# Interface substitutions in a nanobody against fructose-1,6-bisphosphatase

The target is fructose-1,6-bisphosphatase from leotiomyceta.

Target sequence: MRIPKKRAIYSVNEGNSHYWEDSTKEYFNSLKHPQDDGKPYSARYIGSMVADAYRTLLYGGIFAYPADKKSPKGKLRILYECAPMAMVFENAGGQAVNSKMQRMLEVVPESIHDRSGIYLGSHDEVEKVKLFHK

Starting nanobody (VHH), numbered sequentially along the chain: QVQLVESGGGLVQAGGSLRLSCAASGRTFNIIDTGWFRQAPGKEREFVAVVEHSDGGTDYAHSVKGRFTISRDNAKNTVYLQMNSLKPEDTAVYYCAVLQMGSSGEVHVYWGQGTQVTVSS

Co-folded model of the target and the binder:
């Protein structure tokens, strides 16, 4: 199963947007308000992380659960949630990175309960995330 | 449990058209979206098109955009893929898939058996 290399669909809980760092806000703003004649991305958010991630795996796009000012390390557990999802996406030809743009599968947790933010999705969509978070 | 049956495949000359159908039966509530995928010999299954059930939004793989159209008939629980301007590169087994949310928040994916499309030059 190969994820599409890109898709103009984003999935994130916008209710947390007030607490995102500026680069994260700029990234999502670029999806909603493209600077050229391009079309804005479609928002898809079911509200179940498993459902939103699986939809992203099947159809392409970007799913995000970024770290923010309320949860500076992120909400997802590295070993139980982030790493398994990252393995699935990478095996399908996609990518998964944390909020610091490190490859999720290369993050070394300090404990079994360590948490992280995550961006996962189509290869080219995660490359765009990296461009905004330099 | 959702059962999916694809139909409408066959042999067609390049430049021709086919219309695929994906008929859903069983417990068809809470379907999030329905998609078409294809698998050519020796290649991995790839995304072709999707329709969202909530708002009717559609999207397509780059290689088929402008040539293929996905549509949904709610009354018949059927999703269609209209394939125009077919190319030999479109030769594959075409599968439909349904993403469904369960009552406890779990996710189910159901696949059809596939229908062969062969495009001759």
């Amino acid at each position: 199963m190969r994820i599409p290399k890109k898709r103009a669909i984003y999935s994130v809980n916008e209710g947390n947007s007030h607490y995102w760092e500026d680069s994260t806000k700029e990234y999502f703003n670029s999806l909603k308000h493209p600077q050229d004649d391009g079309k804005p991305y479609s928002a898809r958010y079911i509200g179940s992380m498993v459902a939103d991630a699986y939809r992203t795996l099947l159809y392409g796009g970007i799913f995000a659960y970024p770290a923010d000012k309320k949860s500076p390390k992120g909400k997802l557990r590295i070993l139980y949630e982030c790493a398994p999802m990252a393995m699935v996406f990478e095996n399908a030809g996609g990518q998964a990175v944390n909020s610091k743009m490190q490859r999720m599968l290369e993050v070394v947790p300090e404990s079994i309960h360590d948490r992280s933010g995550i961006y996962l999705g189509s290869h080219d969509e995660v490359e765009k995330v990296k461009l905004f978070h330099k | 449990q959702v059962q999916l049956v694809e139909s409408g495949g066959g042999l067609v000359q390049a430049g021709g058209s086919l219309r695929l159908s994906c008929a859903a039966s069983g417990r068809t509530f809470n379907i999030i979206d329905t998609g078409w995928f294809r698998q050519a010999p020796g290649k991995e299954r790839e995304f072709v098109a999707v329709v969202e059930h909530s708002d009717g939004g559609t999207d397509y793989a780059h290689s088929v955009k402008g040539r293929f159209t996905i549509s949904r008939d709610n009354a018949k629980n059927t999703v269609y893929l209209q394939m125009n301007s077919l190319k030999p590169e479109d030769t594959a087994v075409y599968y439909c898939a349904v993403l469904q949310m369960g009552s406890s928040g779990e996710v189910h994916v159901y696949w059809g058996q596939g229908t062969q499309v062969t495009v001759s030059s």

All structures and binding outcomes described here are computational predictions, and none comes from an experiment.

## Single positions in the binding loops

As a variant of the starting design, V109N is predicted to be a stronger binder of the target. The starting nanobody, with valine at this CDR3 position, cannot be placed on the target with confidence. The variant has a defined pose, in which N109 rests against target Y54 and forms a hydrogen bond with it. Tyrosine offers both a ring and a hydroxyl, and the amide may help to orient the loop by adding a directional interaction that a valine side chain cannot make. V109N is carried forward as the running best.

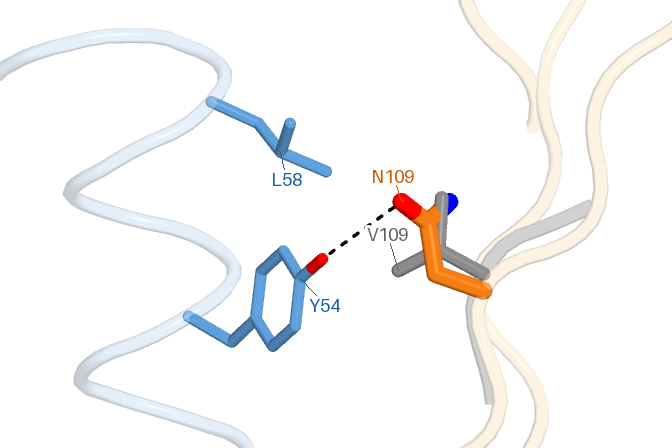
V109N is shown beside target Y54 and L58, with the old side chain in gray, the new one in orange and the target's residues in blue. Throughout, dashed lines are the polar contacts of just the one model drawn; the description keeps to bonds found in a majority of the models.

Between the running best and its D33W variant, the better predicted binder is the running best, by a wide margin. D33, in CDR1, lies against target Y59 and is hydrogen-bonded to it, whereas the tryptophan design has no reliable pose. The indole is probably too large for the space that the short aspartate occupies.

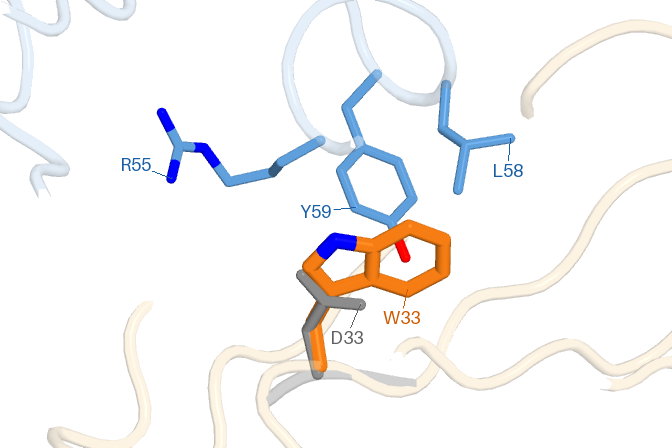
D33W is laid onto the earlier design's pose, beside target R55, L58 and Y59.

The CDR2 substitution D59Y weakens the modelled interaction with the target. In the running best, binder D59 forms a salt bridge with target R7, a loop residue. Tyrosine removes the negative charge and adds a bulky ring, and the complex becomes uncertain. The likely reading is that this arginine is better served by an acidic partner.

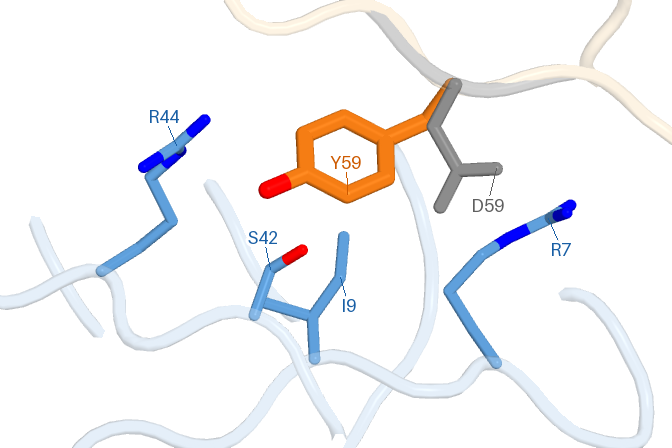
D59Y is superimposed on the earlier design's pose, with target R7, I9, S42 and R44.

Predicted binding after I32G moves sharply downward relative to the running best. Binder I32, in CDR1, makes a hydrophobic contact with target I46, and with glycine no dependable arrangement emerges. Removing the side chain takes away nonpolar surface and gives the backbone more freedom, either of which could account for the loss.

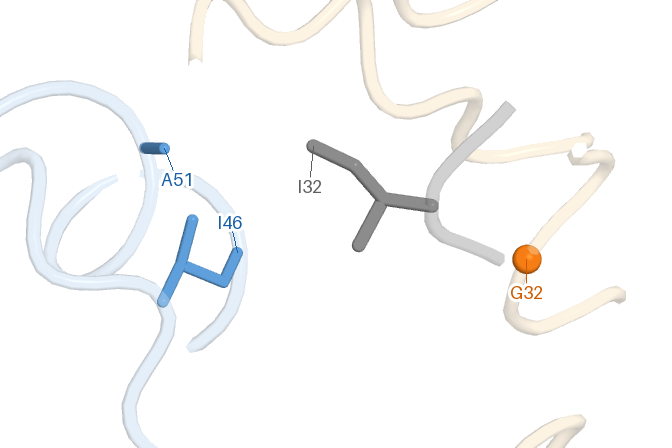
I32G is shown with target I46 and A51.

The G57S variant is predicted to engage the target about as strongly as the running best does. Glycine at this CDR2 position only grazes target R44, and serine does the same, apparently being too short to add useful contact. Binder F37, in the framework, gains a contact with target M1, without evident benefit. The substitution is not retained.

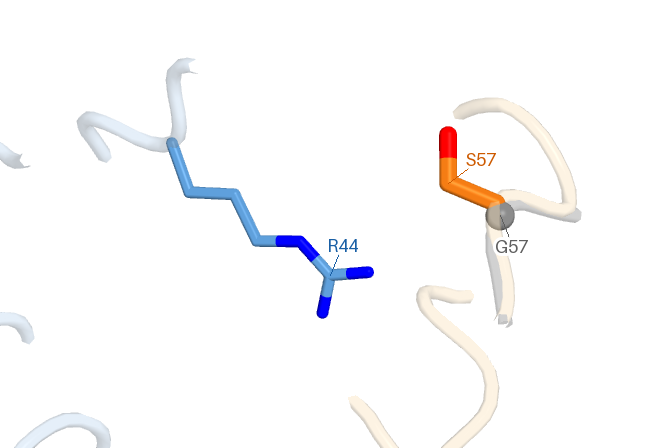
G57S is shown next to target R44.

## Residues facing target I46, Y54 and Y59

Were the binder to take on V50G+N109Y, the expected result would be a large loss of binding. In the running best, binder V50 in CDR2 sits against target Y59, and binder N109 is hydrogen-bonded to target Y54. The variant cannot be positioned reliably. Glycine may leave a gap beside target Y59, and the new tyrosine may crowd target Y54, but their effects cannot be separated.

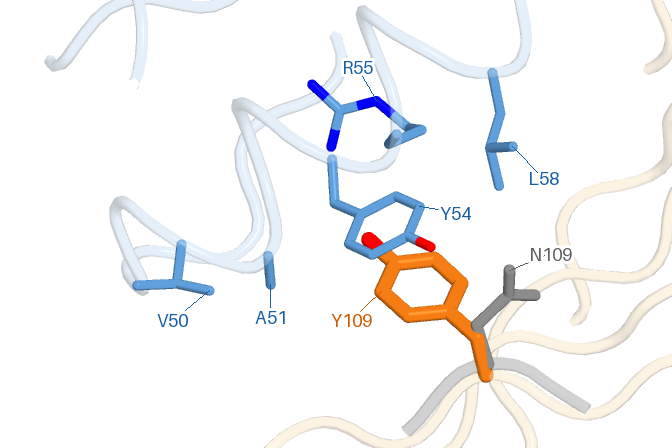
N109Y is laid onto the earlier design's pose, with target V50, A51, Y54, R55 and L58.

As a variant of the running best, I32F+N109V is a much weaker predicted binder. It puts an aromatic ring where binder I32 meets target I46 and removes the amide that bonds to target Y54, leaving no well-defined complex. Because N109V is a reversion, this design is simply the starting sequence with I32F. Phenylalanine thus fails to resolve the uncertain starting pose, although its own cost remains unknown.

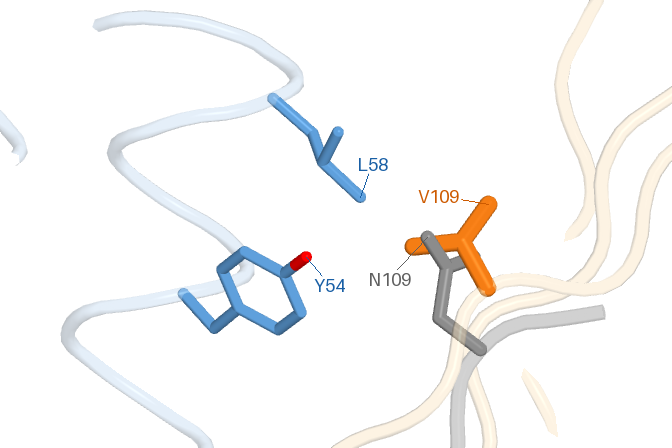
N109V is shown beside target Y54 and L58.

Of the running best and the D33F variant, the better modelled binder is the running best. Phenylalanine cannot reproduce the hydrogen bond from binder D33 to target Y59, and the design has no trustworthy placement. The penalty is milder than with tryptophan, which fits the idea that this position has limited room for large, rigid rings.

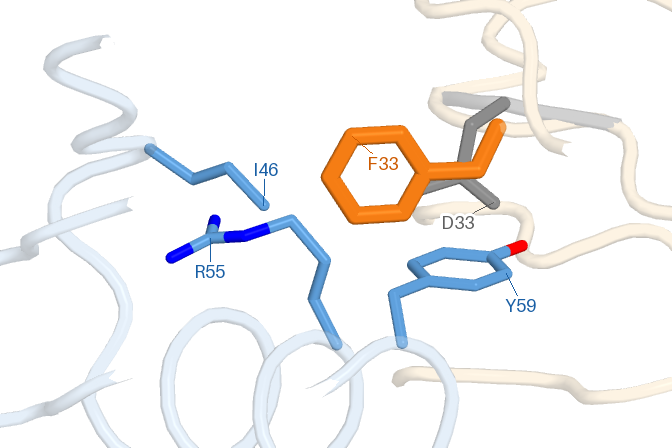
D33F is superimposed on the earlier design's pose, near target I46, R55 and Y59.

The pair I32V+D33F greatly weakens the predicted interaction. It alters the neighbouring CDR1 residues that touch target I46 and Y59, and the pose is again unresolved. Since the loss exceeds that of D33F alone, I32V appears to add a cost of its own in this setting. Valine is one carbon shorter than isoleucine and may reach target I46 less well.

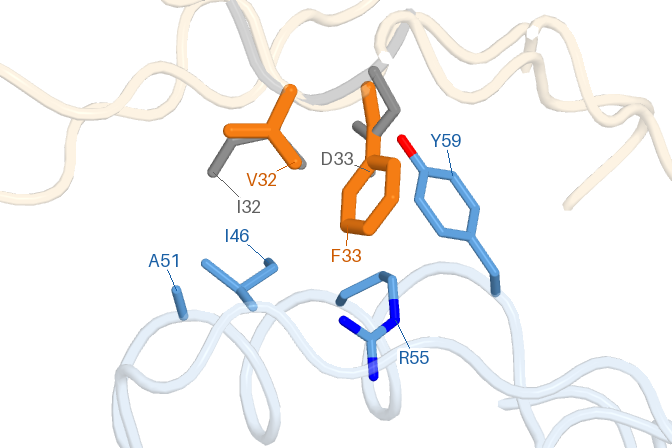
I32V+D33F is laid onto the earlier design's pose, with target I46, A51, R55 and Y59.

## CDR2 and the surface around target R44

Computed binding after G57F moves far upward from the running best. Where glycine scarcely reaches target R44, phenylalanine lies against target I9, S42 and R44. Elsewhere, binder D59 gains close contact with target R7, while binder E52 loses its packing against target R44 but remains paired with it by charge. The ring plausibly covers surface that glycine and serine leave unused, since an aromatic face suits both an isoleucine and the long side chain of an arginine. G57F joins V109N in the new running best.

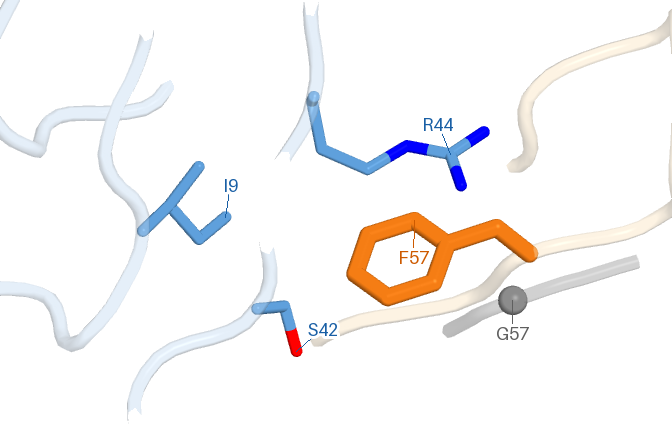
G57F is shown with target I9, S42 and R44.

The E52P+F57R variant is expected to engage the target less strongly than the running best does. Proline at binder position 52 touches target R44 but cannot keep the glutamate's salt bridge. Binder R57 stays against target S42 and forms hydrogen bonds with the backbone of target A8 and P40, giving up the ring's contacts with target I9 and R44.

The changes spread to other residues. Binder D55 loses its salt bridge with target R44, while binder D33 pairs with that arginine and loses its hydrogen bond to target Y59. The new polar contacts seem not to repay what is lost, though neither substitution can be blamed alone.

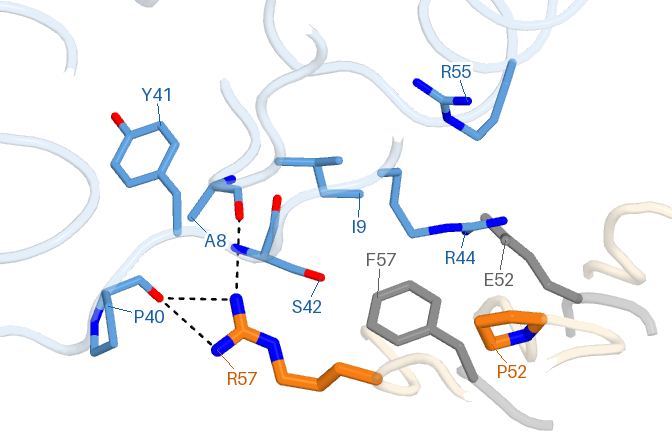
E52P+F57R is shown among target A8, I9, P40, Y41, S42, R44 and R55.

Were the binder to adopt I32L+E52Q, the predicted result would be a severe loss of binding. Both substitutions look conservative, yet the design has no settled pose. Leucine changes the branching of the side chain that meets target I46, and glutamine removes the charge that pairs with target R44. The loss could reflect shape, charge or both.

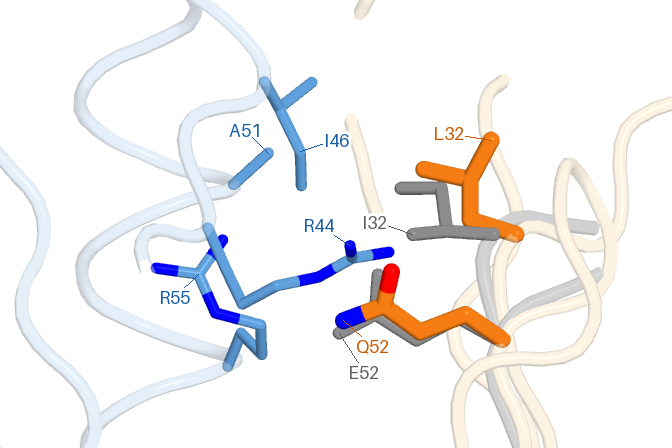
I32L+E52Q is superimposed on the earlier design's pose, with target R44, I46, A51 and R55.

## The target's Y54–Y59 helical face and its arginine-bearing loops

As a variant of the running best, D59E+L99N is computed to be a far weaker binder. Before the change, binder D59 packs against target R7 and forms a salt bridge with it, and binder L99 in CDR3 nestles among target Y54, R55 and L58. Afterwards the placement is unreliable. Glutamate keeps the charge but may carry it too far out, and asparagine brings a polar amide to a contact that is probably largely hydrophobic.

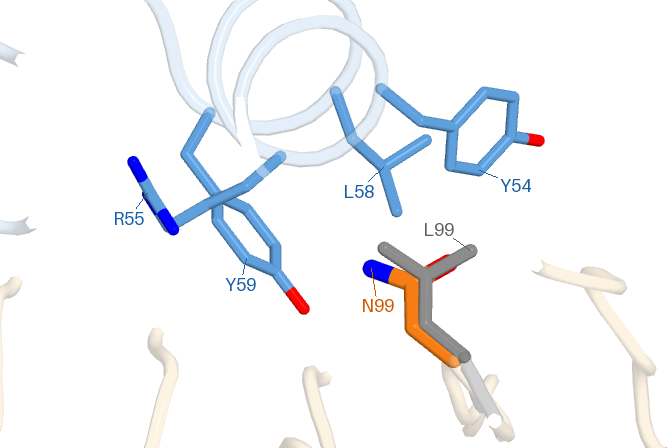
L99N is shown with target Y54, R55, L58 and Y59.

Between the running best and the D59N+L99F variant, the predictions strongly prefer the running best. Asparagine keeps roughly the size of aspartate without its charge for target R7, while phenylalanine keeps the hydrophobicity of leucine but presents a broader, flatter shape to the target helix. No convincing complex results, and either substitution could be responsible.

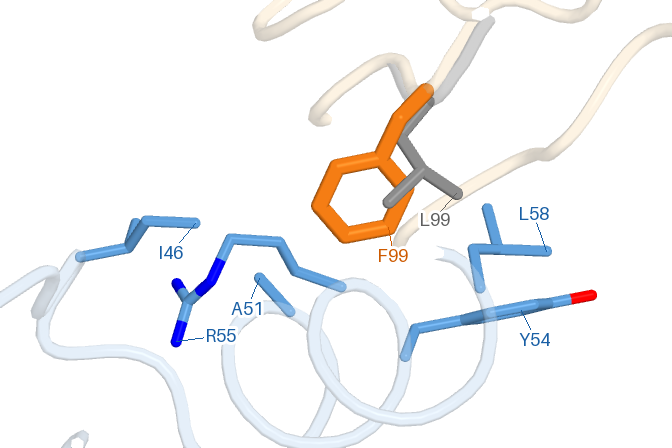
L99F is laid onto the earlier design's pose, beside target I46, A51, Y54, R55 and L58.

The single substitution F57Q greatly weakens the modelled interaction. Glutamine forms hydrogen bonds with target S42 and R44 and still lies against the arginine, but it no longer reaches target I9. Binder E44 also gains a salt bridge with target R2, and binder E52 regains its packing against target R44. That the design fares so poorly despite these additions suggests that nonpolar coverage matters more here than hydrogen bonds, which must compete with water.

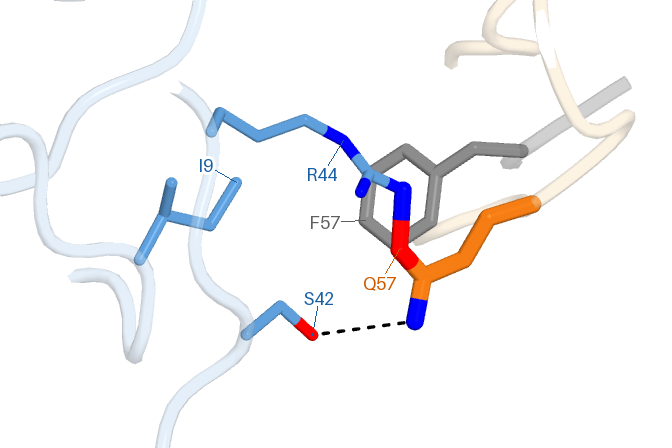
F57Q is shown beside target I9, S42 and R44.

Predicted binding after L99W falls far below that of the running best. Leucine fits against target Y54, R55 and L58, whereas tryptophan leaves the pose in doubt. With position 99 changed alone, this design indicates that hydrophobicity is not sufficient, probably because the indole is too bulky to sit against the helix.

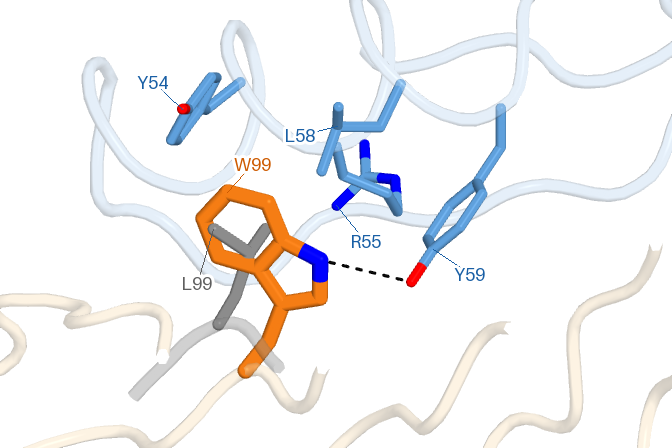
L99W is shown with target Y54, R55, L58 and Y59.

The D33L+N109V variant is predicted to engage the target more strongly than the running best does. Binder L33 gives up the aspartate's hydrogen bond to target Y59, but still rests on that residue and now reaches target R55. Binder V109 likewise loses the hydrogen bond to target Y54 and lies against both that tyrosine and target L58. Elsewhere, binder E52 gains a hydrogen bond to target Y59, binder E44 gains a salt bridge with target R2, and binder F37 loses contact with target Y59.

Aliphatic packing along the helix thus appears to outweigh the polar contacts it replaces, and leucine may fit at position 33 where aromatic rings do not. Neither substitution is tested alone in this background, so the gain belongs to the pair. Valine at 109 fares worse than asparagine in the starting sequence, which suggests that its value depends on the rest of the interface. Both substitutions are kept.

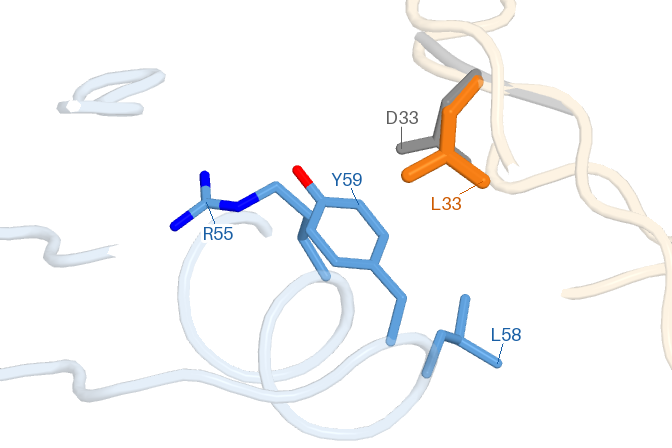
D33L is shown with target R55, L58 and Y59.

## The interface as a whole

The best design overall differs from the start by D33L+G57F, position 109 having returned to valine. It is predicted to bind far better than the starting nanobody, although its interface is modelled with only moderate confidence.

Final sequence: QVQLVESGGGLVQAGGSLRLSCAASGRTFNIILTGWFRQAPGKEREFVAVVEHSDGFTDYAHSVKGRFTISRDNAKNTVYLQMNSLKPEDTAVYYCAVLQMGSSGEVHVYWGQGTQVTVSS

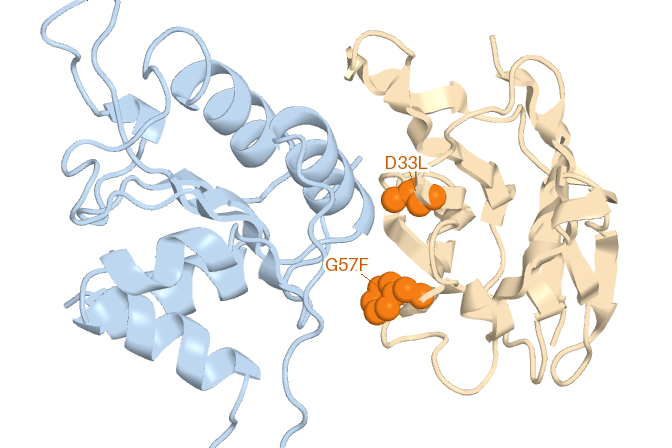
The whole final complex is shown with the target in pale blue, the binder in pale orange and the side chains that differ from the start, L33 and F57, as orange spheres.

Against the target's helical surface, the predictions favor medium-sized aliphatic side chains. Binder L33, V50, L99 and V109 together cover target Y54, R55, L58 and Y59, with binder V107 extending the patch to target V50 and A51 and binder I32 meeting the nearby target I46. Asparagine is also accommodated at 109 in designs that retain binder D33.

Around the target's arginines, they favor acidic residues alongside an aromatic ring. Binder E52 and D55 pair with target R44, binder D59 pairs with target R7, and binder F57, the clearest single gain, spans target I9, S42 and R44. The framework holds the target's N-terminal stretch: binder F37 and W111 meet target M1, binder E44 and the R45 backbone engage target R2, and binder F47 and the Y60 backbone meet target R7. These framework positions, like binder D55 and V107, are never varied, so their importance rests on the modelled contacts alone.

The predictions disfavor aromatic rings at binder position 33, tryptophan at 99, glycine at 32, tyrosine at 59 and glutamine in place of the ring at 57. Evidence from paired substitutions, which is less direct, also argues against reshaping binder I32, truncating binder V50 or neutralizing binder E52. The favored binder keeps its acids paired with the target's arginines, places phenylalanine at 57 and meets the helix with closely fitting aliphatic side chains.